# Fitting a nanobody to the helices of a NusA N-terminal domain

An isoleucine on the first helix of this target sits in a hydrophobic patch that continues onto the next helix, with acidic residues at its edges. The target is a NusA N-terminal domain-containing protein from the Terrabacteria group, possibly just one domain of it, and the binder is a 120-residue nanobody.

Target sequence: MDIDLSILRMLGREKEIKFEVLVEAIEQALLNAYLKTPGAYDQARAVVDRKTGHVVVWATEFDNDDNAIGEFEDT

Starting nanobody: QVQLQESGGGLVQAGGSLRLSCAASGRISRELIQAWFRQTPGKEREFVAAIIPTLGKILYADSVKGRLTISRGNAKNTVSLQMNVLKPDDTAVYYCAALLLEPFNIGSYWGQGTQVTVSS

Predicted complex (target, then binder):
């Protein structure tokens, strides 16, 4: 999934708010939406590529003792 | 597919008021950004106002502060621009724009524009 970031770029030219702050807010909104989906992993992060708008959700896998064993892309 | 449609433009004398509306059609989970821009021929689109619900912020261009007010409309997926004390310099095509969370996508959308003409 790729987001067209044009609106964010236009808003980021304004003195009151930086483009990076807008993208971070969008990443948080995406994460919140992901966490509401069936089968979502509890420990996850959403990343938006600032150049392309490409979205990746990274989830952390745990073993039976709650040790992190790696991150993987959840689609 | 989401579509944005502006309404409420027209001709008004200086000092007058207009209320623009922007209605979004389609399936929307959440509004991420809702904004108004304007454009005169031969110039770039100019920011007017925005609502950013995820940050709890409303922003205005300095040139419109205190005269124009962006708000969410009463109808679902509607944003409004109340325009007071209009000046000839406010003459432009006004575009609504949105970044919207849809069930399986995030979309960036622009309306077709509505003409506002302020005569002296």
């Amino acid at each position: 999934m790729d987001i067209d970031l044009s609106i964010l770029r236009m808003l980021g030219r304004e003195k009151e708010i930086k483009f990076e702050v807008l993208v971070e807010a969008i990443e948080q909104a995406l994460l919140n939406a992901y966490l509401k989906t069936p089968g979502a992993y509890d420990q996850a992060r959403a990343v938006v590529d600032r150049k392309t708008g490409h979205v990746v959700v990274w989830a952390t896998e745990f073993d039976n003792d709650d040790n992190a064993i790696g991150e993987f892309e959840d689609t | 597919q989401v579509q944005l449609q502006e309404s409420g433009g027209g001709l008004v004398q200086a000092g007058g008021s207009l209320r623009l509306s922007c209605a979004a059609s389609g399936r929307i989970s959440r509004e991420l950004i809702q904004a108004w821009f304007r454009q005169t021929p031969g110039k770039e689109r100019e920011f007017v106002a925005a609502i950013i619900p995820t940050l709890g912020k409303i922003l205005y261009a300095d040139s419109v502060k205190g005269r124009l007010t962006i708000s969410r409309g009463n109808a679902k997926n509607t944003v409004s621009l109340q325009m007071n004390v209009l000046k000839p310099d406010d003459t432009a095509v006004y575009y609504c724009a949105a970044l919207l969370l849809e069930p399986f996508n995030i979309g960036s959308y622009w309306g077709q524009g509505t003409q506002v003409t302020v005569s002296s």

All structures and outcomes here are computed predictions, with nothing measured in a lab. Numbering runs sequentially along each chain, without an antibody scheme.

That isoleucine is the target's Ile7. At the start, the nanobody covers it and the nearby Met10 and Leu11 largely with framework residues, while its three CDR loops reach toward the second helix. Each variant is built on and compared with the best design so far, called the reference. Mutations are always in the nanobody, and the residues they touch are the target's.

## The groove between the helices

The first variant pairs Ile33Phe in CDR1 with Ala98Leu in CDR3. Ile33 lies against the target's Ile7, Leu8 and Leu11, while Ala98 grazes Ile7. It ranks lower. Phe33 keeps Leu11 but turns toward Ile17 and Leu22, Leu98 finds no lasting partner, and the pose shifts. The added bulk probably displaces the nanobody.

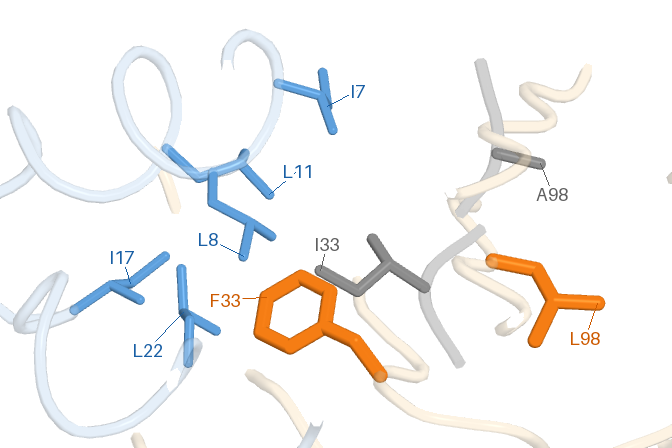
Ile33Phe and Ala98Leu near the target's Ile7, Leu11 and Leu22, with old side chains gray, new ones orange and target residues blue. The close-ups each come from a single predicted structure, whose polar contacts are dashed; only those that persist from model to model count as bonds in the text.

Next come Leu55Thr, Ala98Gly and Asn105Phe. Leu55, in CDR2, rests on the target's Val21 and Ala25, while Ala98 and Asn105 only brush Ile7 and Met1, respectively. The predicted effect is strongly negative. No reliable pose emerges, so there are no contacts to show which mutation is responsible.

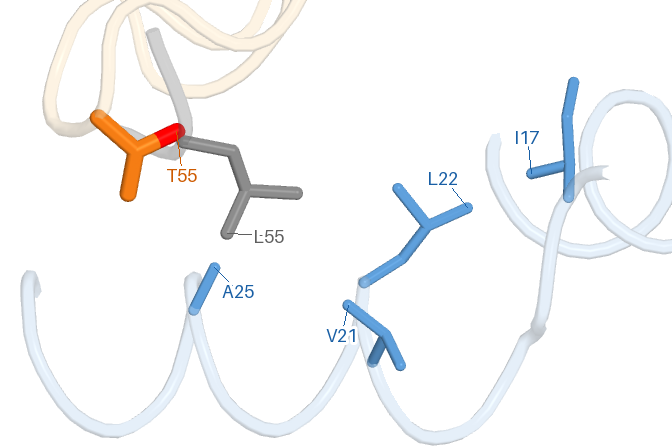
Leu55Thr beside the target's Ile17, Val21, Leu22 and Ala25.

Leu32Ile changes a CDR1 residue that leans on the target's Ile26, and Phe104Trp changes a CDR3 residue that skims Met1. This variant ranks far lower. Ile32 hardly reaches Ile26, Trp104 has no stable contact, and CDR2 lets go of Val21 and Leu22. Branching nearer the backbone may spoil the fit at 32, though the larger ring at 104 could also matter.

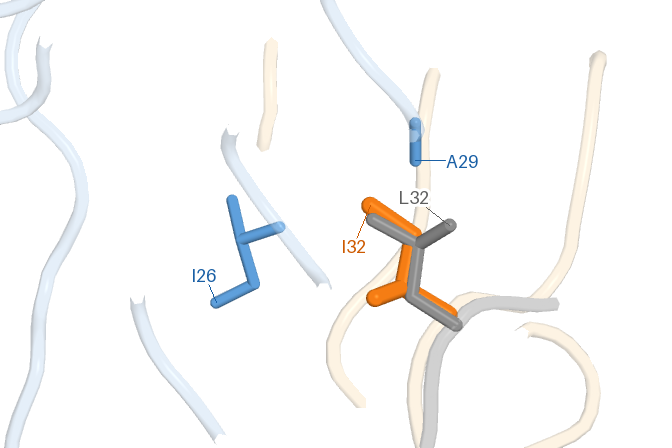
Leu32Ile with the target's Ile26 and Ala29.

Thr54Val alters a CDR2 residue in light contact with the target's Ala25 and Ala29, alongside Leu99Ile at a CDR3 position touching Ile26. The pair is predicted to strengthen binding and becomes the reference. Val54 settles on Ala25, and Ile99 spans Ile7, Leu8 and Ile26. A methyl in place of a hydroxyl suits a nonpolar surface, and Ile99 bridges both helices, so either could contribute.

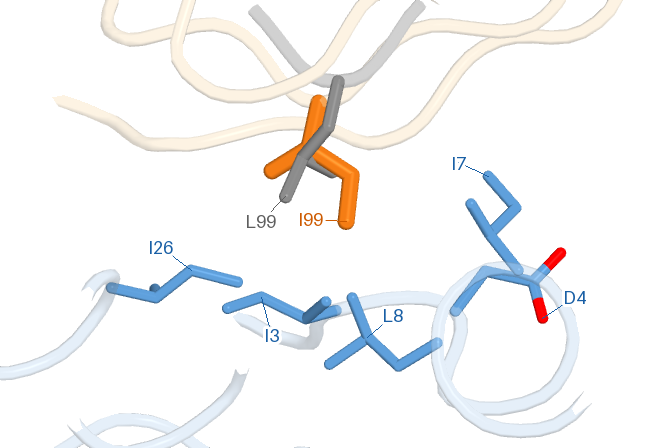
Leu99Ile among the target's Ile3, Asp4, Ile7, Leu8 and Ile26.

## CDR3 and the flanks of the groove

Leu101Tyr and Ser108Pro both fall in CDR3. Leu101 touches the target's Ala29, and Ser108 sits against Asp4, hydrogen bonding to its backbone. The ranking drops sharply. Tyr101 moves along to Leu30 and Ala33, Pro108 contacts Asp4 and Ile7 without the hydrogen bond, and the nanobody's Ala97 loses Ile7. Proline's rigid ring may distort the base of the loop.

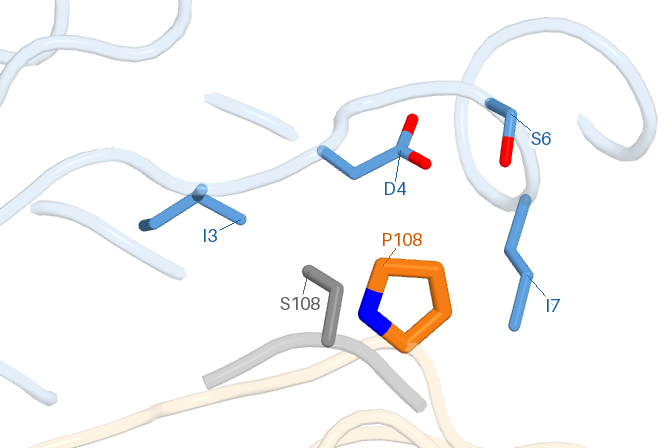
Ser108Pro next to the target's Ile3, Asp4, Ser6 and Ile7.

Ser108Asn revisits that partner of Asp4, together with Ala50Val at a residue just within reach of the target's Leu11. The predicted effect is negative. Asn108 keeps the hydrogen bond and adds Ile7, and Val50 meets Leu11, but the nanobody's Leu55 and Lys57 come away from Ile17. Gaining contact locally seems to cost contact elsewhere.

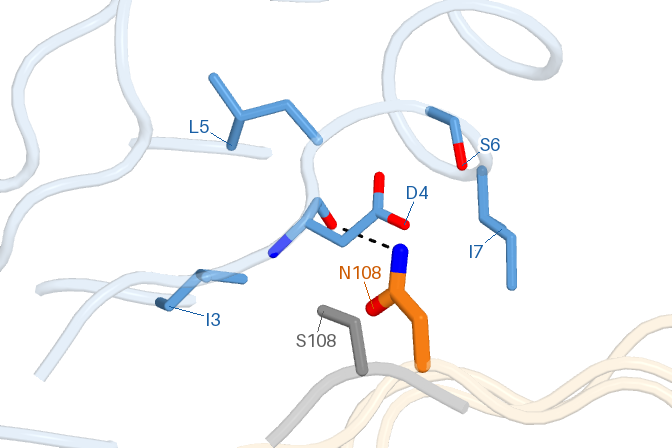
Ser108Asn along the target's Ile3 to Ile7.

Ile52Trp, Ala97Phe and Leu101Val replace residues that touch the target's Leu22, Ile7 and Ala29, respectively. Together they rank far lower, and the model cannot place the nanobody with confidence. Large aromatic rings at positions already against the target plausibly leave too little room.

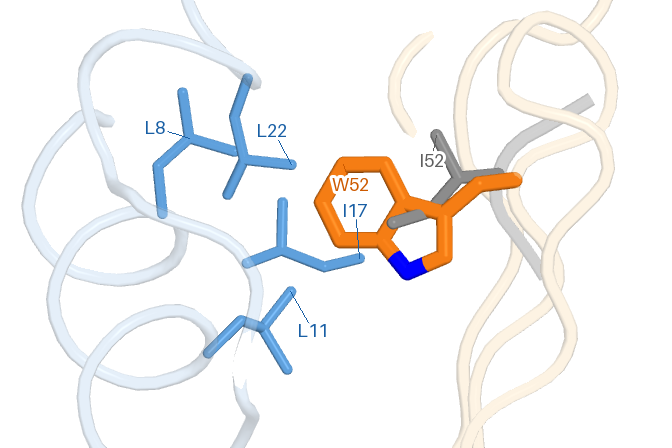
Ile52Trp facing the target's Leu8, Leu11, Ile17 and Leu22.

Leu32Phe is combined with Ser108Val. In the reference, Leu32 covers the target's Ile26 and Ala29, and Ser108 bonds to Asp4. Binding is predicted to weaken greatly. The nanobody adopts a different pose, with Phe32 lacking a steady partner and Val108 grazing Ile7 and Leu11. Either larger side chain may be incompatible with the earlier arrangement.

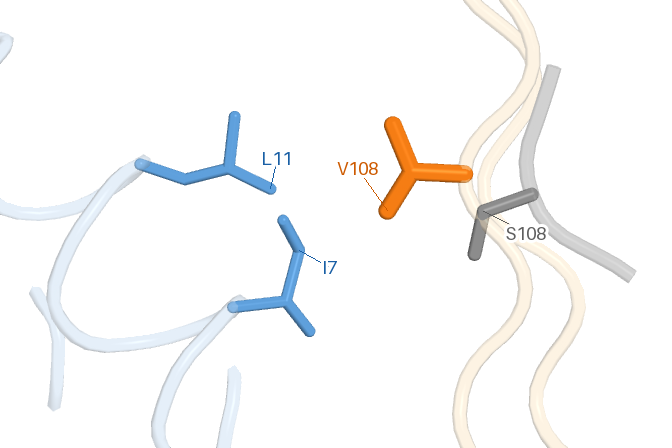
Ser108Val near the target's Ile7 and Leu11, with the reference nanobody overlaid on the variant's pose.

Ile99Asn, Asn105Ser and Ser108Tyr all alter CDR3. Ile99 spans the target's Ile7, Leu8 and Ile26, Asn105 now rests on Met1, and Ser108 holds Asp4. The variant ranks much lower and yields no trustworthy pose. Burying a polar amide among hydrophobic residues is usually costly, and tyrosine may crowd position 108.

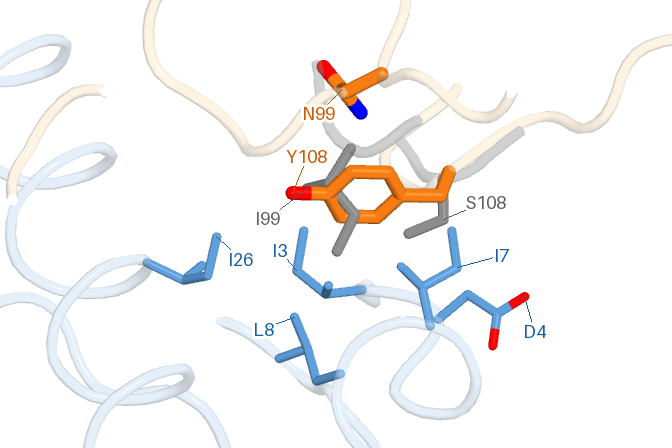
Ser108Tyr and Ile99Asn with the target's Ile3, Asp4, Ile7, Leu8 and Ile26.

Leu32Ala shortens the side chain over the target's Ile26 and Ala29, while Asn105Met replaces the neighbor of Met1. The predicted effect is heavily negative. Neither new residue keeps a stable contact, and the nanobody's Ile33 slides from Leu11 to Ile26. Leucine at 32 may help hold the binder in register.

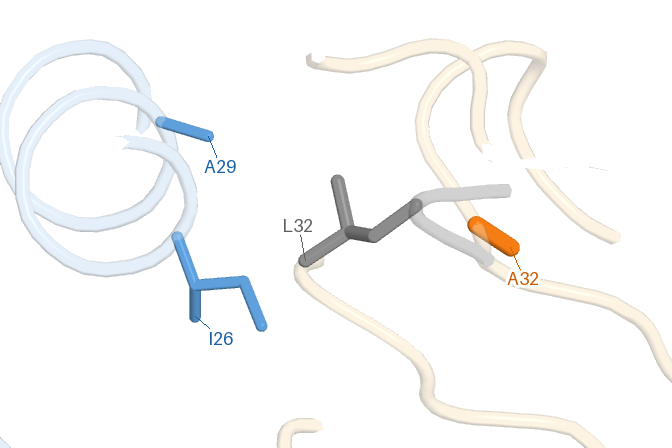
Leu32Ala opposite the target's Ile26 and Ala29.

Ile33Leu, Leu59Val and Ser108Ala change residues that contact the target's Leu11, its Glu16 and Ile17, and its Asp4, respectively. The ranking is essentially unchanged, so the reference stays. Leu33 keeps Leu11, Val59 keeps Ile17, and Ala108 remains against Asp4 without the hydrogen bond. This suggests that small size matters more at 108 than the bond does.

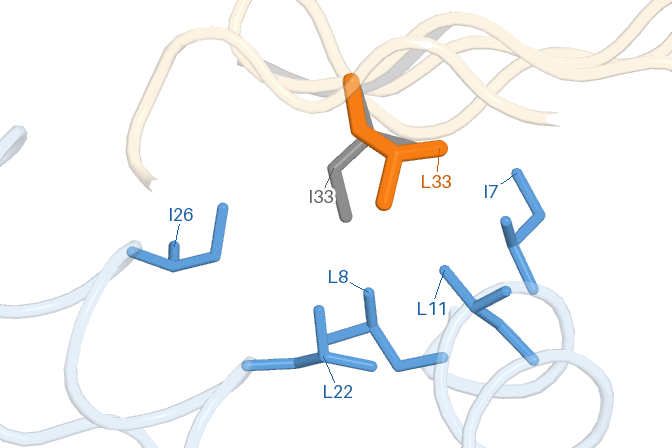
Ile33Leu among the target's Ile7, Leu8, Leu11, Leu22 and Ile26.

## The CDR3 tip and the rim of the site

Pro103Gly replaces a residue with no steady contact, and Asn105Arg changes the one beside the target's Met1. This variant ranks higher and is the new reference. Gly103 brushes Ala33 and Arg105 stays on Met1, while the unmutated Phe104 between them gains the target's Ala33, Tyr34 and Thr37. A more flexible loop may let that ring reach the end of the second helix, although neither mutation is tested alone.

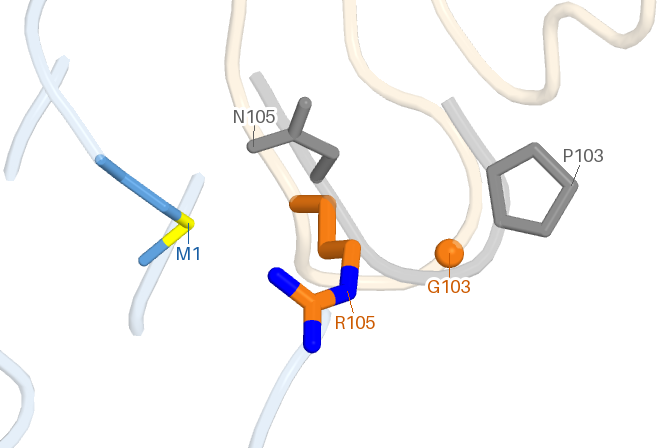
Asn105Arg and Pro103Gly near the target's Met1.

Pro53Gly removes a CDR2 proline that has no lasting contact. It comes with Ile106Val, at a CDR3 residue lying against the target's Met1, Ile3 and Val55. The predicted effect is neutral, and neither is kept. Gly53 also stays clear of the target, while Val106 retains those partners and adds Leu30. The smaller side chain appears sufficient.

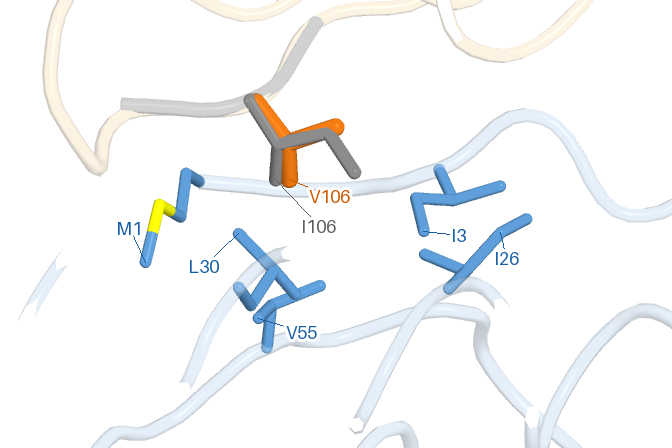
Ile106Val with the target's Met1, Ile3, Ile26, Leu30 and Val55.

In CDR2, Leu55Glu replaces a residue touching the target's Ile17, Val21 and Ala25, and Leu59Met replaces one touching Glu16 and Ile17. The variant ranks about level with the reference. Glu55 loses only Val21, and Met59 adds Glu14. Position 55 is probably exposed enough for a carboxylate to stay in water while the side chain's carbons touch the target.

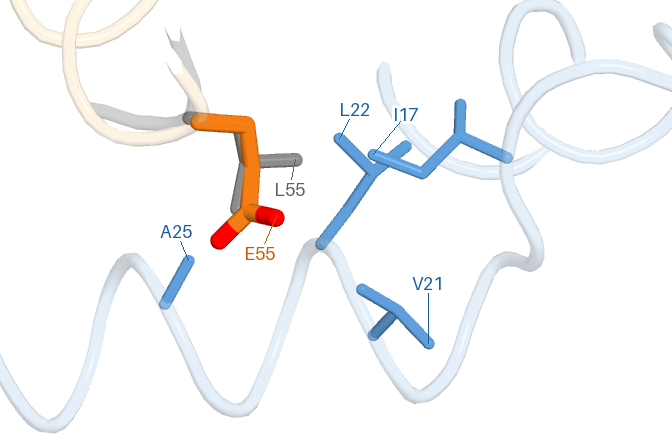
Leu55Glu beside the target's Ile17, Val21, Leu22 and Ala25.

Phe104Val and Arg105Gly trim the CDR3 tip, where Phe104 reaches the target's Ala33, Tyr34, Thr37 and Thr75, and Arg105 lies on Met1. Predicted binding hardly changes, and the reference stands. Val104 holds only Ala33, and Gly105 scarcely meets Met1. Neither large side chain seems essential, which points toward loop shape as the source of the earlier gain.

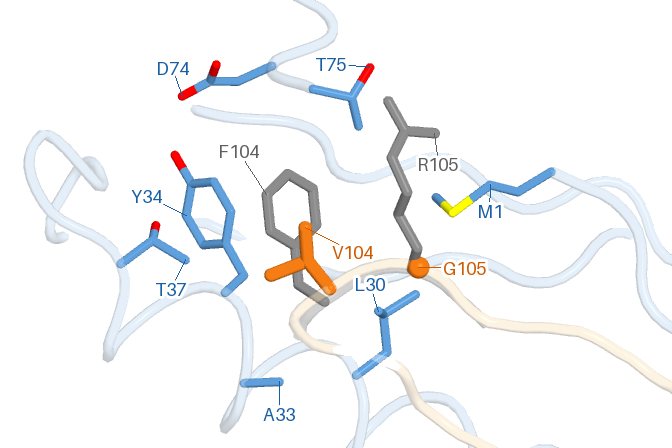
Phe104Val and Arg105Gly with the target's Met1, Ala33, Tyr34, Thr37 and Thr75.

## Along the second helix

Arg30Asn and Leu32Tyr alter CDR1, where Arg30 skims the target's Ala29 and Leu32 covers Ile26 and Ala29. The pair is predicted to weaken binding. Asn30 has no steady contact, Tyr32 trades Ile26 for Leu30, and the nanobody's Phe104 loses Ala33, Tyr34 and Thr75. Like the other replacements at 32, tyrosine fails to keep a firm hold on Ile26, a possible common cause.

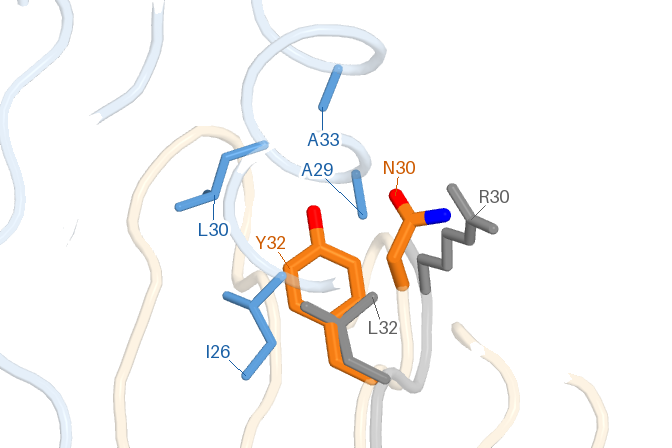
Leu32Tyr and Arg30Asn along the target's Ile26, Ala29, Leu30 and Ala33.

Ile33Val, Leu101His and Phe104Gln follow. Ile33 rests on the target's Leu11, Leu101 lightly touches Ala29, Leu30 and Ala33, and Phe104 covers the region around Tyr34. The variant ranks lower. Val33 only grazes the first helix, His101 meets Leu30, and Gln104 keeps just Thr37. Shorter reach at 33 and added polarity over a hydrophobic helix are both plausible costs.

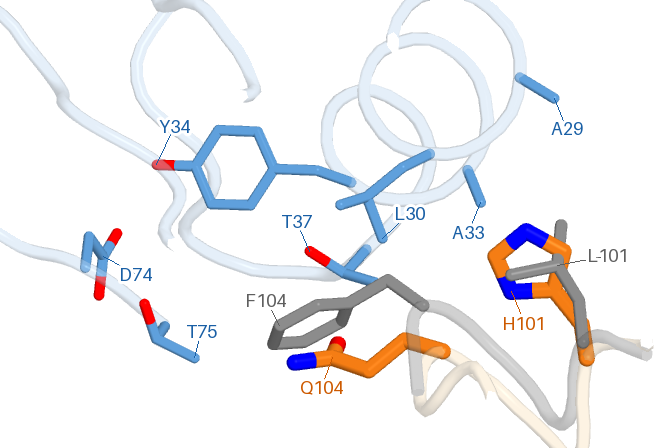
Phe104Gln and Leu101His near the target's Ala29, Leu30, Ala33, Tyr34 and Thr37.

Val54Ile extends the residue on the target's Ala25, while Ile106Val again shortens the one against Met1, Ile3 and Val55. The predicted effect is negligible, and the reference is retained. Ile54 adds Ile26 and Val106 adds Leu30. Both sites appear to accept either branched side chain.

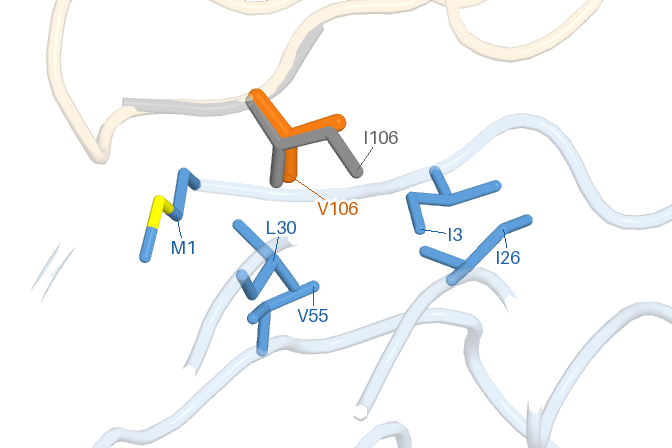
Ile106Val amid the target's Met1, Ile3, Ile26, Leu30 and Val55.

Glu31Leu, at a CDR1 position without a stable contact, joins Phe104Val and Ile106Val. Phe104 touches the target's Ala33, Tyr34, Thr37 and Thr75, and Ile106 touches Met1, Ile3 and Val55. The combination ranks higher and is carried forward. Leu31 still has no steady partner, Val104 keeps Ala33 and Thr37, and Val106 keeps Ile3 and Val55. The nanobody's Ile99 and Leu101 settle onto the second helix, while CDR2 loses Val21 and Leu22. Both valines appeared in neutral variants, so removing a negative charge near an acidic target may help, but the contacts do not single out a cause.

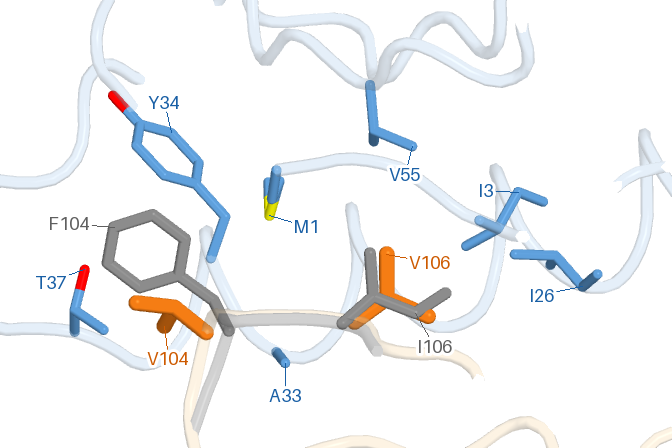
Phe104Val and Ile106Val with the target's Met1, Ile3, Ala33, Tyr34, Thr37 and Val55.

## What this target wants

That last variant is the best overall, ranking far higher than the start with a confidently predicted interface. It carries Glu31Leu, Thr54Val, Leu99Ile, Pro103Gly, Phe104Val, Asn105Arg and Ile106Val.

Final nanobody: QVQLQESGGGLVQAGGSLRLSCAASGRISRLLIQAWFRQTPGKEREFVAAIIPVLGKILYADSVKGRLTISRGNAKNTVSLQMNVLKPDDTAVYYCAAILLEGVRVGSYWGQGTQVTVSS

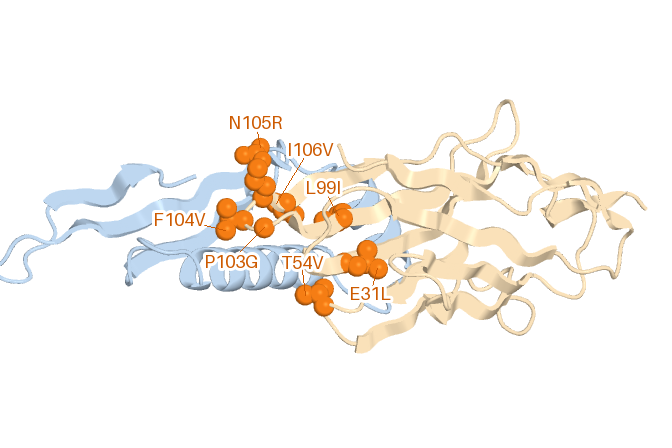
The final complex, with the target pale blue, the nanobody pale orange and side chains that differ from the start as orange spheres.

The predictions favor medium-sized aliphatic side chains across the two helices. That means leucine at nanobody position 32 over the target's Ile26 and Ala29, isoleucine or leucine at 33 on Leu11, and isoleucine at 99 bridging Ile7, Leu8 and Ile26. Valine or isoleucine suits 54 against Ala25 and 106 against Ile3 and the target's Val55, while leucine suits 101 on Ala29 and Leu30.

The nanobody's framework, never mutated here, supplies Phe37, Phe47 and Trp110 along the first helix and a salt bridge from Lys65 to the target's Glu16. Beside the target's Asp4, position 108 does best with serine or alanine. The CDR3 tip fares well with glycine at 103 and valine or phenylalanine at 104, and positions 55, 59 and 105 accept some variety.

Because mutations always come in groups, these preferences are inferences. With that caution, the predictions argue against aromatic rings at 32, 33, 52 or 97, polar residues at 99 or 101, and anything larger than serine at 108.